Researcher: The target is a tRNA/helicase-type, nucleic acid binding OB-fold from Desulfurococcales: MSSKKVLFEGVIVGFESPPGYSDPALFIQGSINNETASFYLLIPREKHNEYMRLGVGQMISGRGVIVSTEPLIIKLIGDEE

The starting antibody Fv, numbered sequentially along each chain, is: VH: EVQLQESGPSLVKPSQTLSLTCSVTGDSVTNNFWSWIRKFPGNKLEYMGYIYSDGDTAYHPSLKSRISITRDTSKNQYYLQLNSVTTEDTATYYCARGFGFYWGQGTSVTVSS VL: DIVLTQSPATLSVTPGDSVSLSCRASQSVIMVTHWYQQKSHESPRLLIKYDNILDSGIPSRFSGSGSGTDFTLSINSVETEDFGMYFCQQVSNNRATFGGGTKLEIK

Folding the sequences together gives this model.
């Protein structure tokens, strides 16, 4: 039903698939709604290579939806609603 | 769970091309980036390079002129080719997912006349 | 390139001792350090990821710490299965560098 939309920012510190997912995600050390967090960021399949090439150490920010809390997983969303 | 298995010759003559195969199960070579890492005698590890999910590659600068990493998505395999080998390429070769969060068993390669 | 210096090269201990293994980077950057164990005739195994996160299935006697250029792997009360090689790794711009390793051996 209603998705928990959040603002995130942080540094890419790794790439790995979260538990239960086959696609790789970014692992981010940063914040969600200004609260410090480490989290997985799921990237749309069509943008997978674009984001993976950003590299460890790159800062990113955006909007997402919380899809899991243990482990903390955010799905990247675009400007659409 | 993802598993990686190296295969190829254990002995290669100098000036020849070393060719290795990594067979992947439990994941697709199109989902991640896939690496080759080698361990020299004396326990020195070298990250040789990788292939991205779309087929693009990146290589260690010292190897760029003679390394090639390719894949076959229908077989779920990726490959190392190292041209013009010398005895200094004698090492145990590992395939790995990502930076080494998952490793194959390794295959020992000796370059010798 | 970043150079990782591990020390000591060899550490001889008795089971039950607690030890610390050092990994020092030539540069301080926003980087992530990972630690691997390699026993004789085995492939490397991930122990600690992202400086201090214990990988799944790794005993809690292992821990990682440090920041900047100085990183430490600690083993609280070494067990006989812990003897082997330990490597640190740092990643920057999707290029990985390994340290020269520390051999943990029985005294």
């Amino acid at each position: 039903m209603s998705s928990k939309k959040v603002l995130f920012e942080g540094v890419i510190v790794g790439f790995e698939s979260p538990p239960g997912y086959s696609d790789p995600a970014l692992f981010i050390q940063g914040s969600i709604n200004n609260e410090t967090a480490s989290f997985y960021l799921l990237i749309p399949r069509e943008k997978h290579n674009e984001y993976m090439r950003l590299g460890v150490g790159q800062m990113i920010s955006g909007r997402g939806v919380i899809v899991s809390t243990e482990p903390l997983i955010i799905k990247l969303i675009g400007d659409e609603e | 769970e993802v598993q990686l298995q190296e295969s190829g010759p254990s002995l290669v003559k100098p000036s020849q091309t070393l060719s290795l195969t990594c067979s992947v199960t439990g994941d697709s070579v199109t989902n991640n980036f896939w690496s080759w890492i080698r361990k020299f005698p004396g326990n020195k590890l070298e990250y040789m390079g990788y292939i991205y999910s779309d087929g693009d590659t990146a290589y260690h600068p010292s190897l760029k002129s003679r390394i090639s990493i390719t894949r076959d998505t229908s077989k779920n395999q990726y490959y190392l080719q190292l041209n013009s080998v010398t005895t200094e390429d004698t090492a145990t070769y590992y395939c790995a997912r990502g930076f080494g969060f998952y490793w194959g068993q390794g295959t020992s390669v000796t370059v010798s006349s | 390139d970043i150079v990782l210096t591990q020390s000591p090269a060899t550490l001889s201990v008795t089971p039950g001792d607690s030890v610390s293994l050092s990994c020092r980077a030539s540069q301080s950057v926003i980087m992530v350090t990972h630690w691997y164990q390699q026993k004789s005739h085995e492939s490397p195994r991930l122990l600690i990821k992202y400086d201090n996160i214990l990988d799944s299935g790794i005993p809690s006697r292992f821990s990682g710490s440090g920041s900047g250029t100085d990183f430490t792997l600690s083993i609280n009360s070494v067990e006989t299965e812990d003897f082997g090689m330990y490597f640190c790794q740092q990643v920057s711009n999707n290029r990985a560098t390994f340290g020269g390793g520390t051999k943990l051996e029985i005294k």

What is the site like?

Modeller: The target offers strands carrying Val13 to Glu16 and Phe27, a helix bearing Arg45, Asn49, Met52 and Arg53, and loops around Pro24 and Val56. The structures are computed rather than measured, and whether a mutation strengthens, weakens or maintains binding is also judged computationally.

Researcher: Take heavy F101L + light Y50M. Both original rings touch target Glu16; Tyr50 also hydrogen-bonds to it and covers Val13, Gly14 and Phe27.

Modeller: The variant scores far below the starting design. No reliable pose emerges, and either lost ring could be responsible.

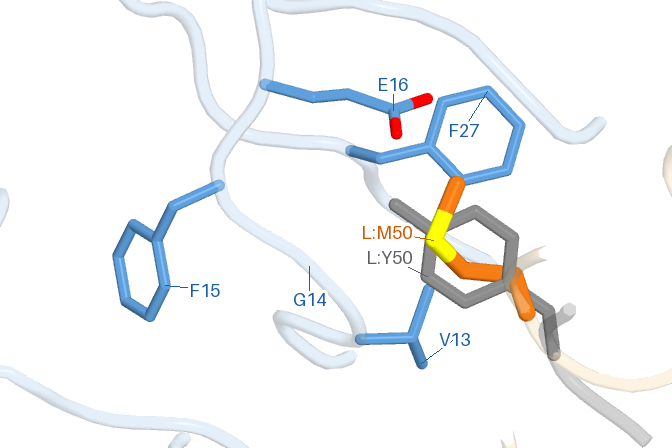
Light Y50M near target Val13 to Glu16 and Phe27, with the old side chain gray, the new orange and the target blue. Only one of the repeated predictions is pictured each time, with dashes for its possible hydrogen bonds; a bond that most other predictions lack is treated as absent in the text.

Researcher: And heavy N32F + light M31I? Asn32 rests on target Pro24, while Met31 has no lasting contact.

Modeller: This is predicted to bind more tightly and becomes the running best. Phe32 reaches target Phe15 and Glu16 besides Pro24, while Ile31 stays uninvolved. The ring plausibly covers more nonpolar surface, though neither mutation appears alone.

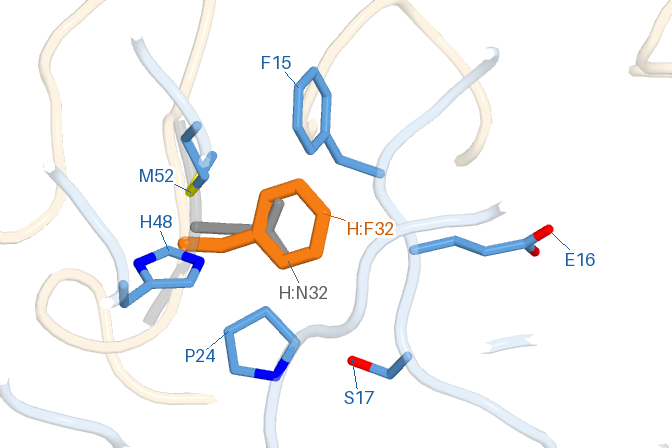
Heavy N32F beside target Phe15, Glu16 and Pro24.

Researcher: What about heavy F101G + light Y50E, at the same two rings around target Glu16?

Modeller: The calculation strongly disfavors it and finds no dependable pose. Glycine removes a side chain, and the new glutamate may repel Glu16.

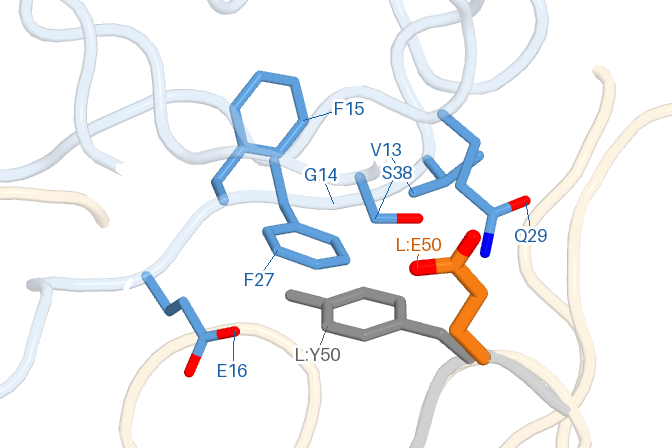
Light Y50E, overlaid on the earlier pose, near target Val13 to Glu16 and Phe27.

Researcher: Light V91A? That valine sits against target Val56.

Modeller: It scores far above the running best and replaces it. Ala91 only grazes Val56, and the backbone of heavy Ser53 gains a hydrogen bond to target Asn49. A smaller residue may let the antibody settle better, but the contacts hardly explain so large a gain.

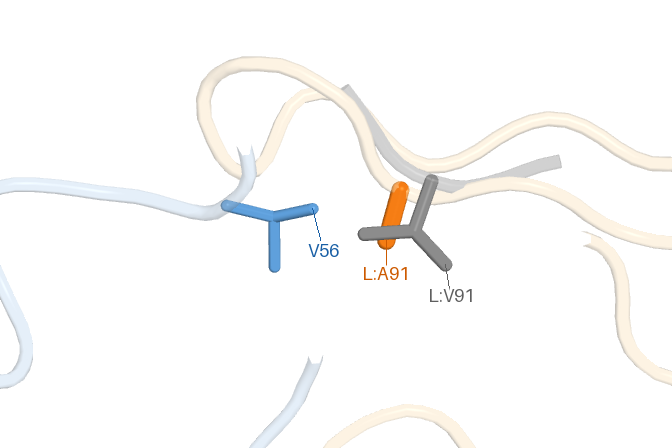
Light V91A next to target Val56.

Researcher: Heavy F33R + light K49Y? Phe33 lies on target Phe15 and Met52, and Lys49 forms a salt bridge with Glu16.

Modeller: The pair is computed to be very unfavorable, leaving the pose uncertain. Both burying a charge in a greasy patch and losing the bridge could cost.

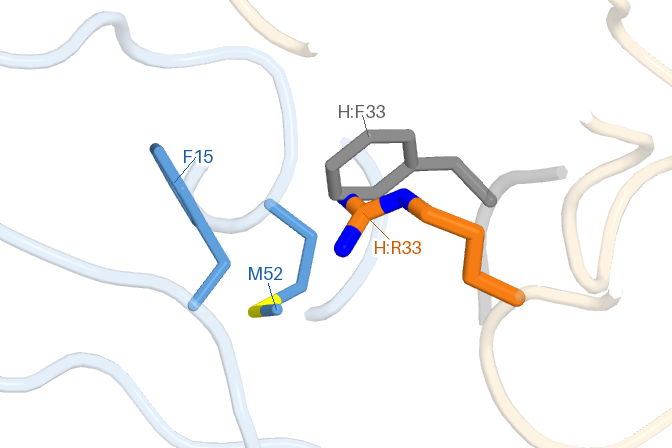
Heavy F33R by target Phe15 and Met52.

Researcher: Heavy R97K + light Y50G? Arg97 brushes target Ser17, and Tyr50 spans Val13, Gly14, Glu16 and Phe27.

Modeller: Predicted binding is much weaker, with no trustworthy pose. Stripping away the broad tyrosine seems a likelier cause than the conservative lysine swap.

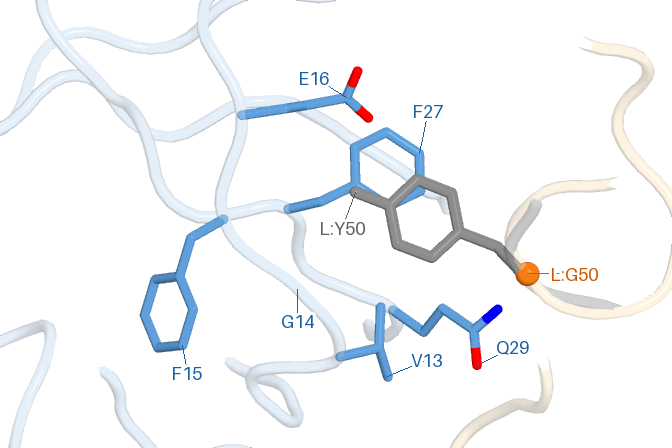
Light Y50G, overlaid on the earlier pose, near target Val13 to Glu16 and Phe27.

Researcher: Heavy Y52W + light S92Y? Tyr52 leans on target Arg53, and Ser92 just reaches Val56.

Modeller: The calculation favors this variant, making it the running best. Trp52 contacts both target Met52 and Arg53, and Tyr92 meets Gly57. Larger rings probably fill spare room, though the credit cannot be divided.

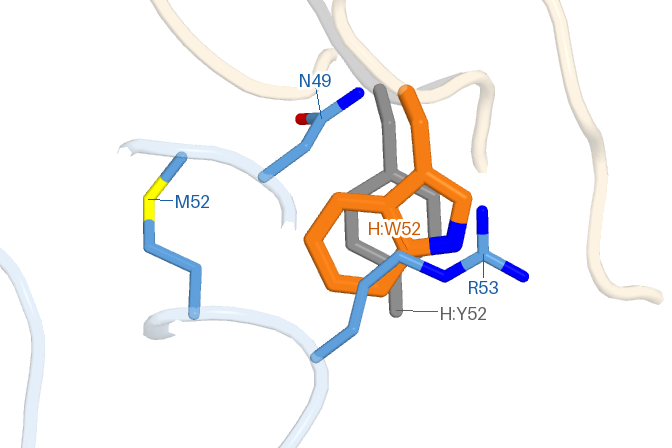
Heavy Y52W alongside target Asn49, Met52 and Arg53.

Researcher: Heavy S53H + light Y50W? Ser53 hydrogen-bonds to target Asn49, and Tyr50 to Glu16.

Modeller: Together they are predicted to be very harmful, and the pose is unresolved. Either bulkier residue might crowd its site or break its bond.

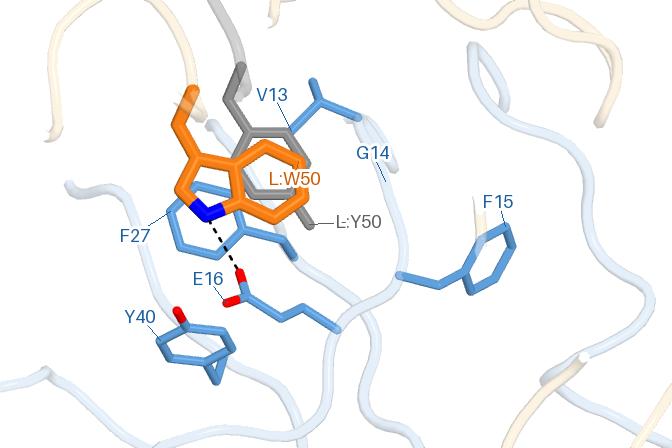
Light Y50W near target Val13 to Glu16, Phe27 and Tyr40.

Researcher: Heavy F99L + light Y50F? Phe99 touches target Phe15, and Tyr50 still lies across the strands, bonded to Glu16.

Modeller: This falls far below the running best in score. Leu99 loses steady contact, while Phe50 keeps the packing but has no hydroxyl for Glu16. Either loss could matter.

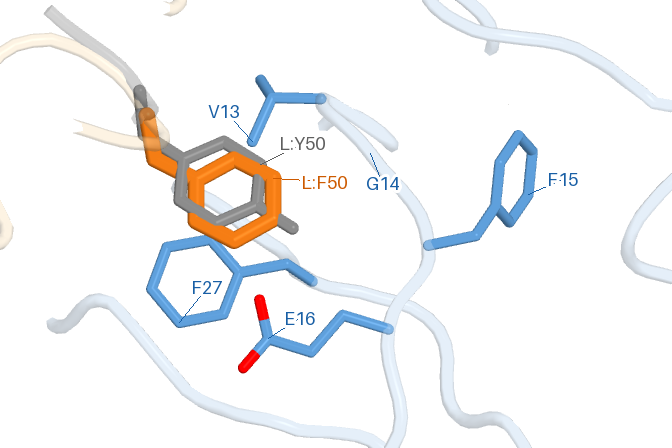
Light Y50F over target Val13 to Glu16 and Phe27.

Researcher: Heavy N31S + light N94Y? Asn31 hydrogen-bonds to target Arg45 and the Ser22 backbone. Asn94 bonds to the backbones of Met52 and Val56 and touches Gly55.

Modeller: The variant is predicted to bind much more weakly. Ser31 loses both bonds. Tyr94 reaches target Phe15 and keeps the Gly55 contact and Met52 bond, but drops the Val56 bond. Added packing apparently cannot make up for the missing polar links.

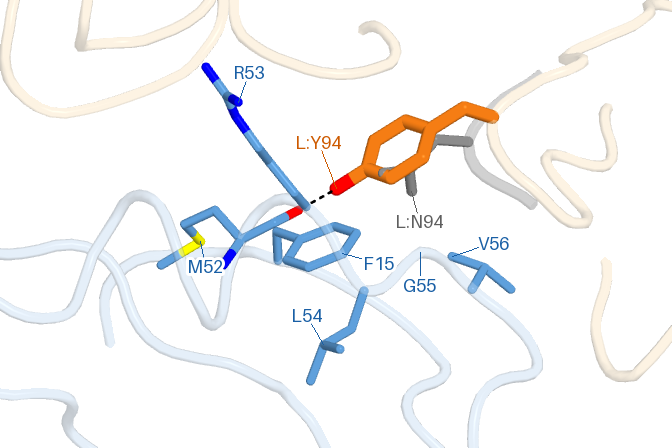
Light N94Y among target Phe15 and Met52 to Val56.

Researcher: Heavy W52D + light K49H? Trp52 covers target Met52 and Arg53, and Lys49 pairs with Glu16.

Modeller: It is heavily disfavored by the calculation, and no convincing pose remains. Aspartate offers little packing surface, and mostly neutral histidine is probably a poor partner for Glu16.

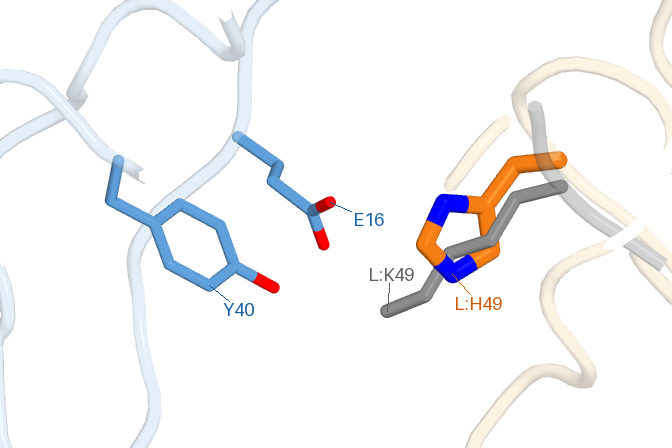
Light K49H, overlaid on the earlier pose, near target Glu16 and Tyr40.

Researcher: Heavy D56R alone? Asp56 sits against target Arg53 in a salt bridge.

Modeller: That is computed to be highly unfavorable. Arg56 still touches Arg53, so repulsion likely replaces attraction. Heavy Ser53 and light Asn94 each lose a hydrogen bond too.

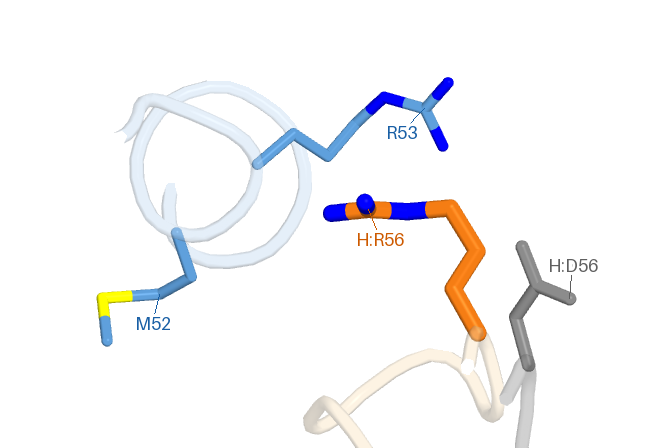
Heavy D56R facing target Met52 and Arg53.

Researcher: Heavy N31S by itself, where asparagine bonds to target Ser22 and Arg45?

Modeller: It is predicted to be harmless, scoring about level, and the running best stays. Ser31 merely skims target Pro24, Arg45 and His48, so those bonds seem dispensable. That points to light N94Y as the main cost in the earlier pair.

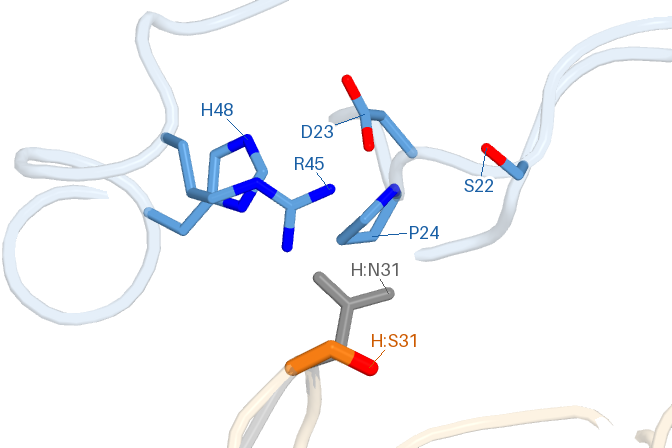
Heavy N31S near target Ser22, Pro24, Arg45 and His48.

Researcher: Heavy W52D + light N93G? Trp52 rests on target Met52 and Arg53, and Asn93 bonds to Val56, backbone to backbone.

Modeller: The score drops far below the running best. Gly93 preserves the bond, whereas Asp52 holds no stable contact. The missing tryptophan is the likelier cause, although glycine may also loosen its loop.

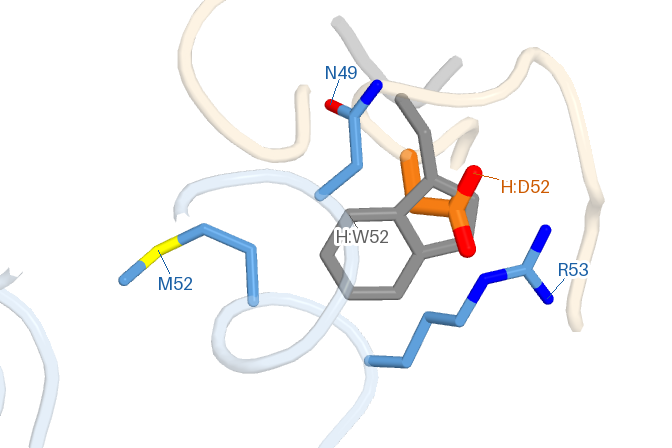
Heavy W52D by target Asn49, Met52 and Arg53.

Researcher: Heavy F33K + light N94R? Phe33 touches target Phe15 and Met52, and Asn94 holds the Met52 and Val56 backbones.

Modeller: Much weaker binding is predicted. Lys33 retains only Phe15, and Arg94 loses both bonds, scarcely reaching target Arg53 and Gly55. Long, charged side chains seem ill suited to either spot.

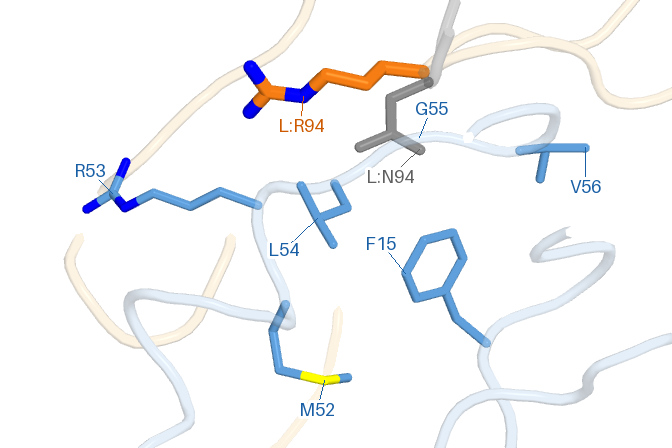
Light N94R among target Phe15 and Met52 to Val56.

Researcher: Heavy F101R, where the ring lies against target Glu16?

Modeller: The mutation is computed to be unfavorable. Despite its opposite charge, Arg101 makes no lasting target contact, and heavy Phe32 also loses touch with Glu16. The position seems to need packing more than charge.

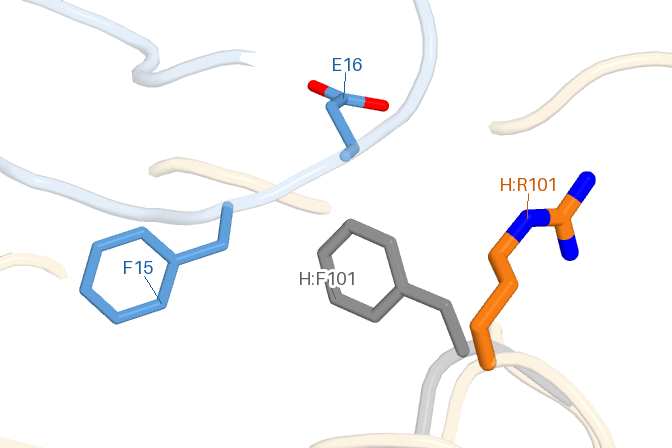
Heavy F101R near target Phe15 and Glu16.

Researcher: Heavy F33Y, at the ring on target Phe15 and Met52?

Modeller: It scores below the running best. Tyr33 keeps both contacts, so they don't explain the drop; perhaps the hydroxyl is costly to bury in nonpolar surroundings.

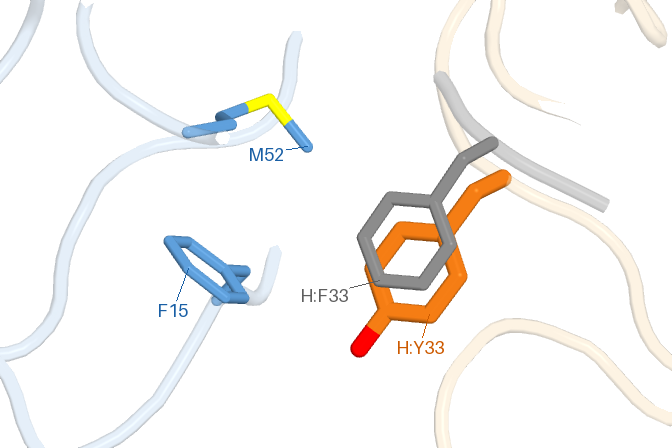
Heavy F33Y against target Phe15 and Met52.

Researcher: Which design is best overall?

Modeller: The one carrying heavy N32F + Y52W and light M31I + V91A + S92Y. It is predicted to bind far more tightly than the start, with a confidently modelled interface.

Its sequence is: VH: EVQLQESGPSLVKPSQTLSLTCSVTGDSVTNFFWSWIRKFPGNKLEYMGYIWSDGDTAYHPSLKSRISITRDTSKNQYYLQLNSVTTEDTATYYCARGFGFYWGQGTSVTVSS VL: DIVLTQSPATLSVTPGDSVSLSCRASQSVIIVTHWYQQKSHESPRLLIKYDNILDSGIPSRFSGSGSGTDFTLSINSVETEDFGMYFCQQAYNNRATFGGGTKLEIK

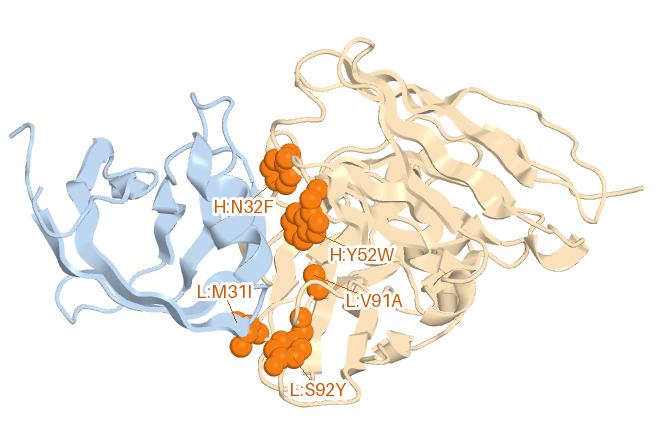
The whole final complex, with the target pale blue, the antibody pale orange and the side chains that differ from the start as orange spheres.

Researcher: So what does this target want from a binder?

Modeller: The predictions favor aromatic cover over target Phe15, Pro24 and Met52, supplied by heavy Phe32, Phe33, Trp52 and Phe99. Around target Glu16 they favor heavy Phe101, positive light Lys49 and hydrogen-bonding light Tyr50. Every variant replacing that tyrosine scores far lower, though each carries a second mutation.

In the models, target Arg53 is best met by acidic side chains, as with heavy Asp54 and Asp56, and Asn49 by a small polar one such as heavy Ser53. Along the target's Gly55 to Gly57 stretch, the preferred arrangement is a small light Ala91, an aromatic Tyr92 and an Asn94 that bonds to the target backbone. Heavy position 31 tolerates serine.

The calculations argue against positive charge at heavy 56 or 101, a hydroxyl or charge at heavy 33, aspartate at heavy 52, and bulky replacements for light Asn94. Only heavy D56R, F101R and F33Y show their cost in isolation.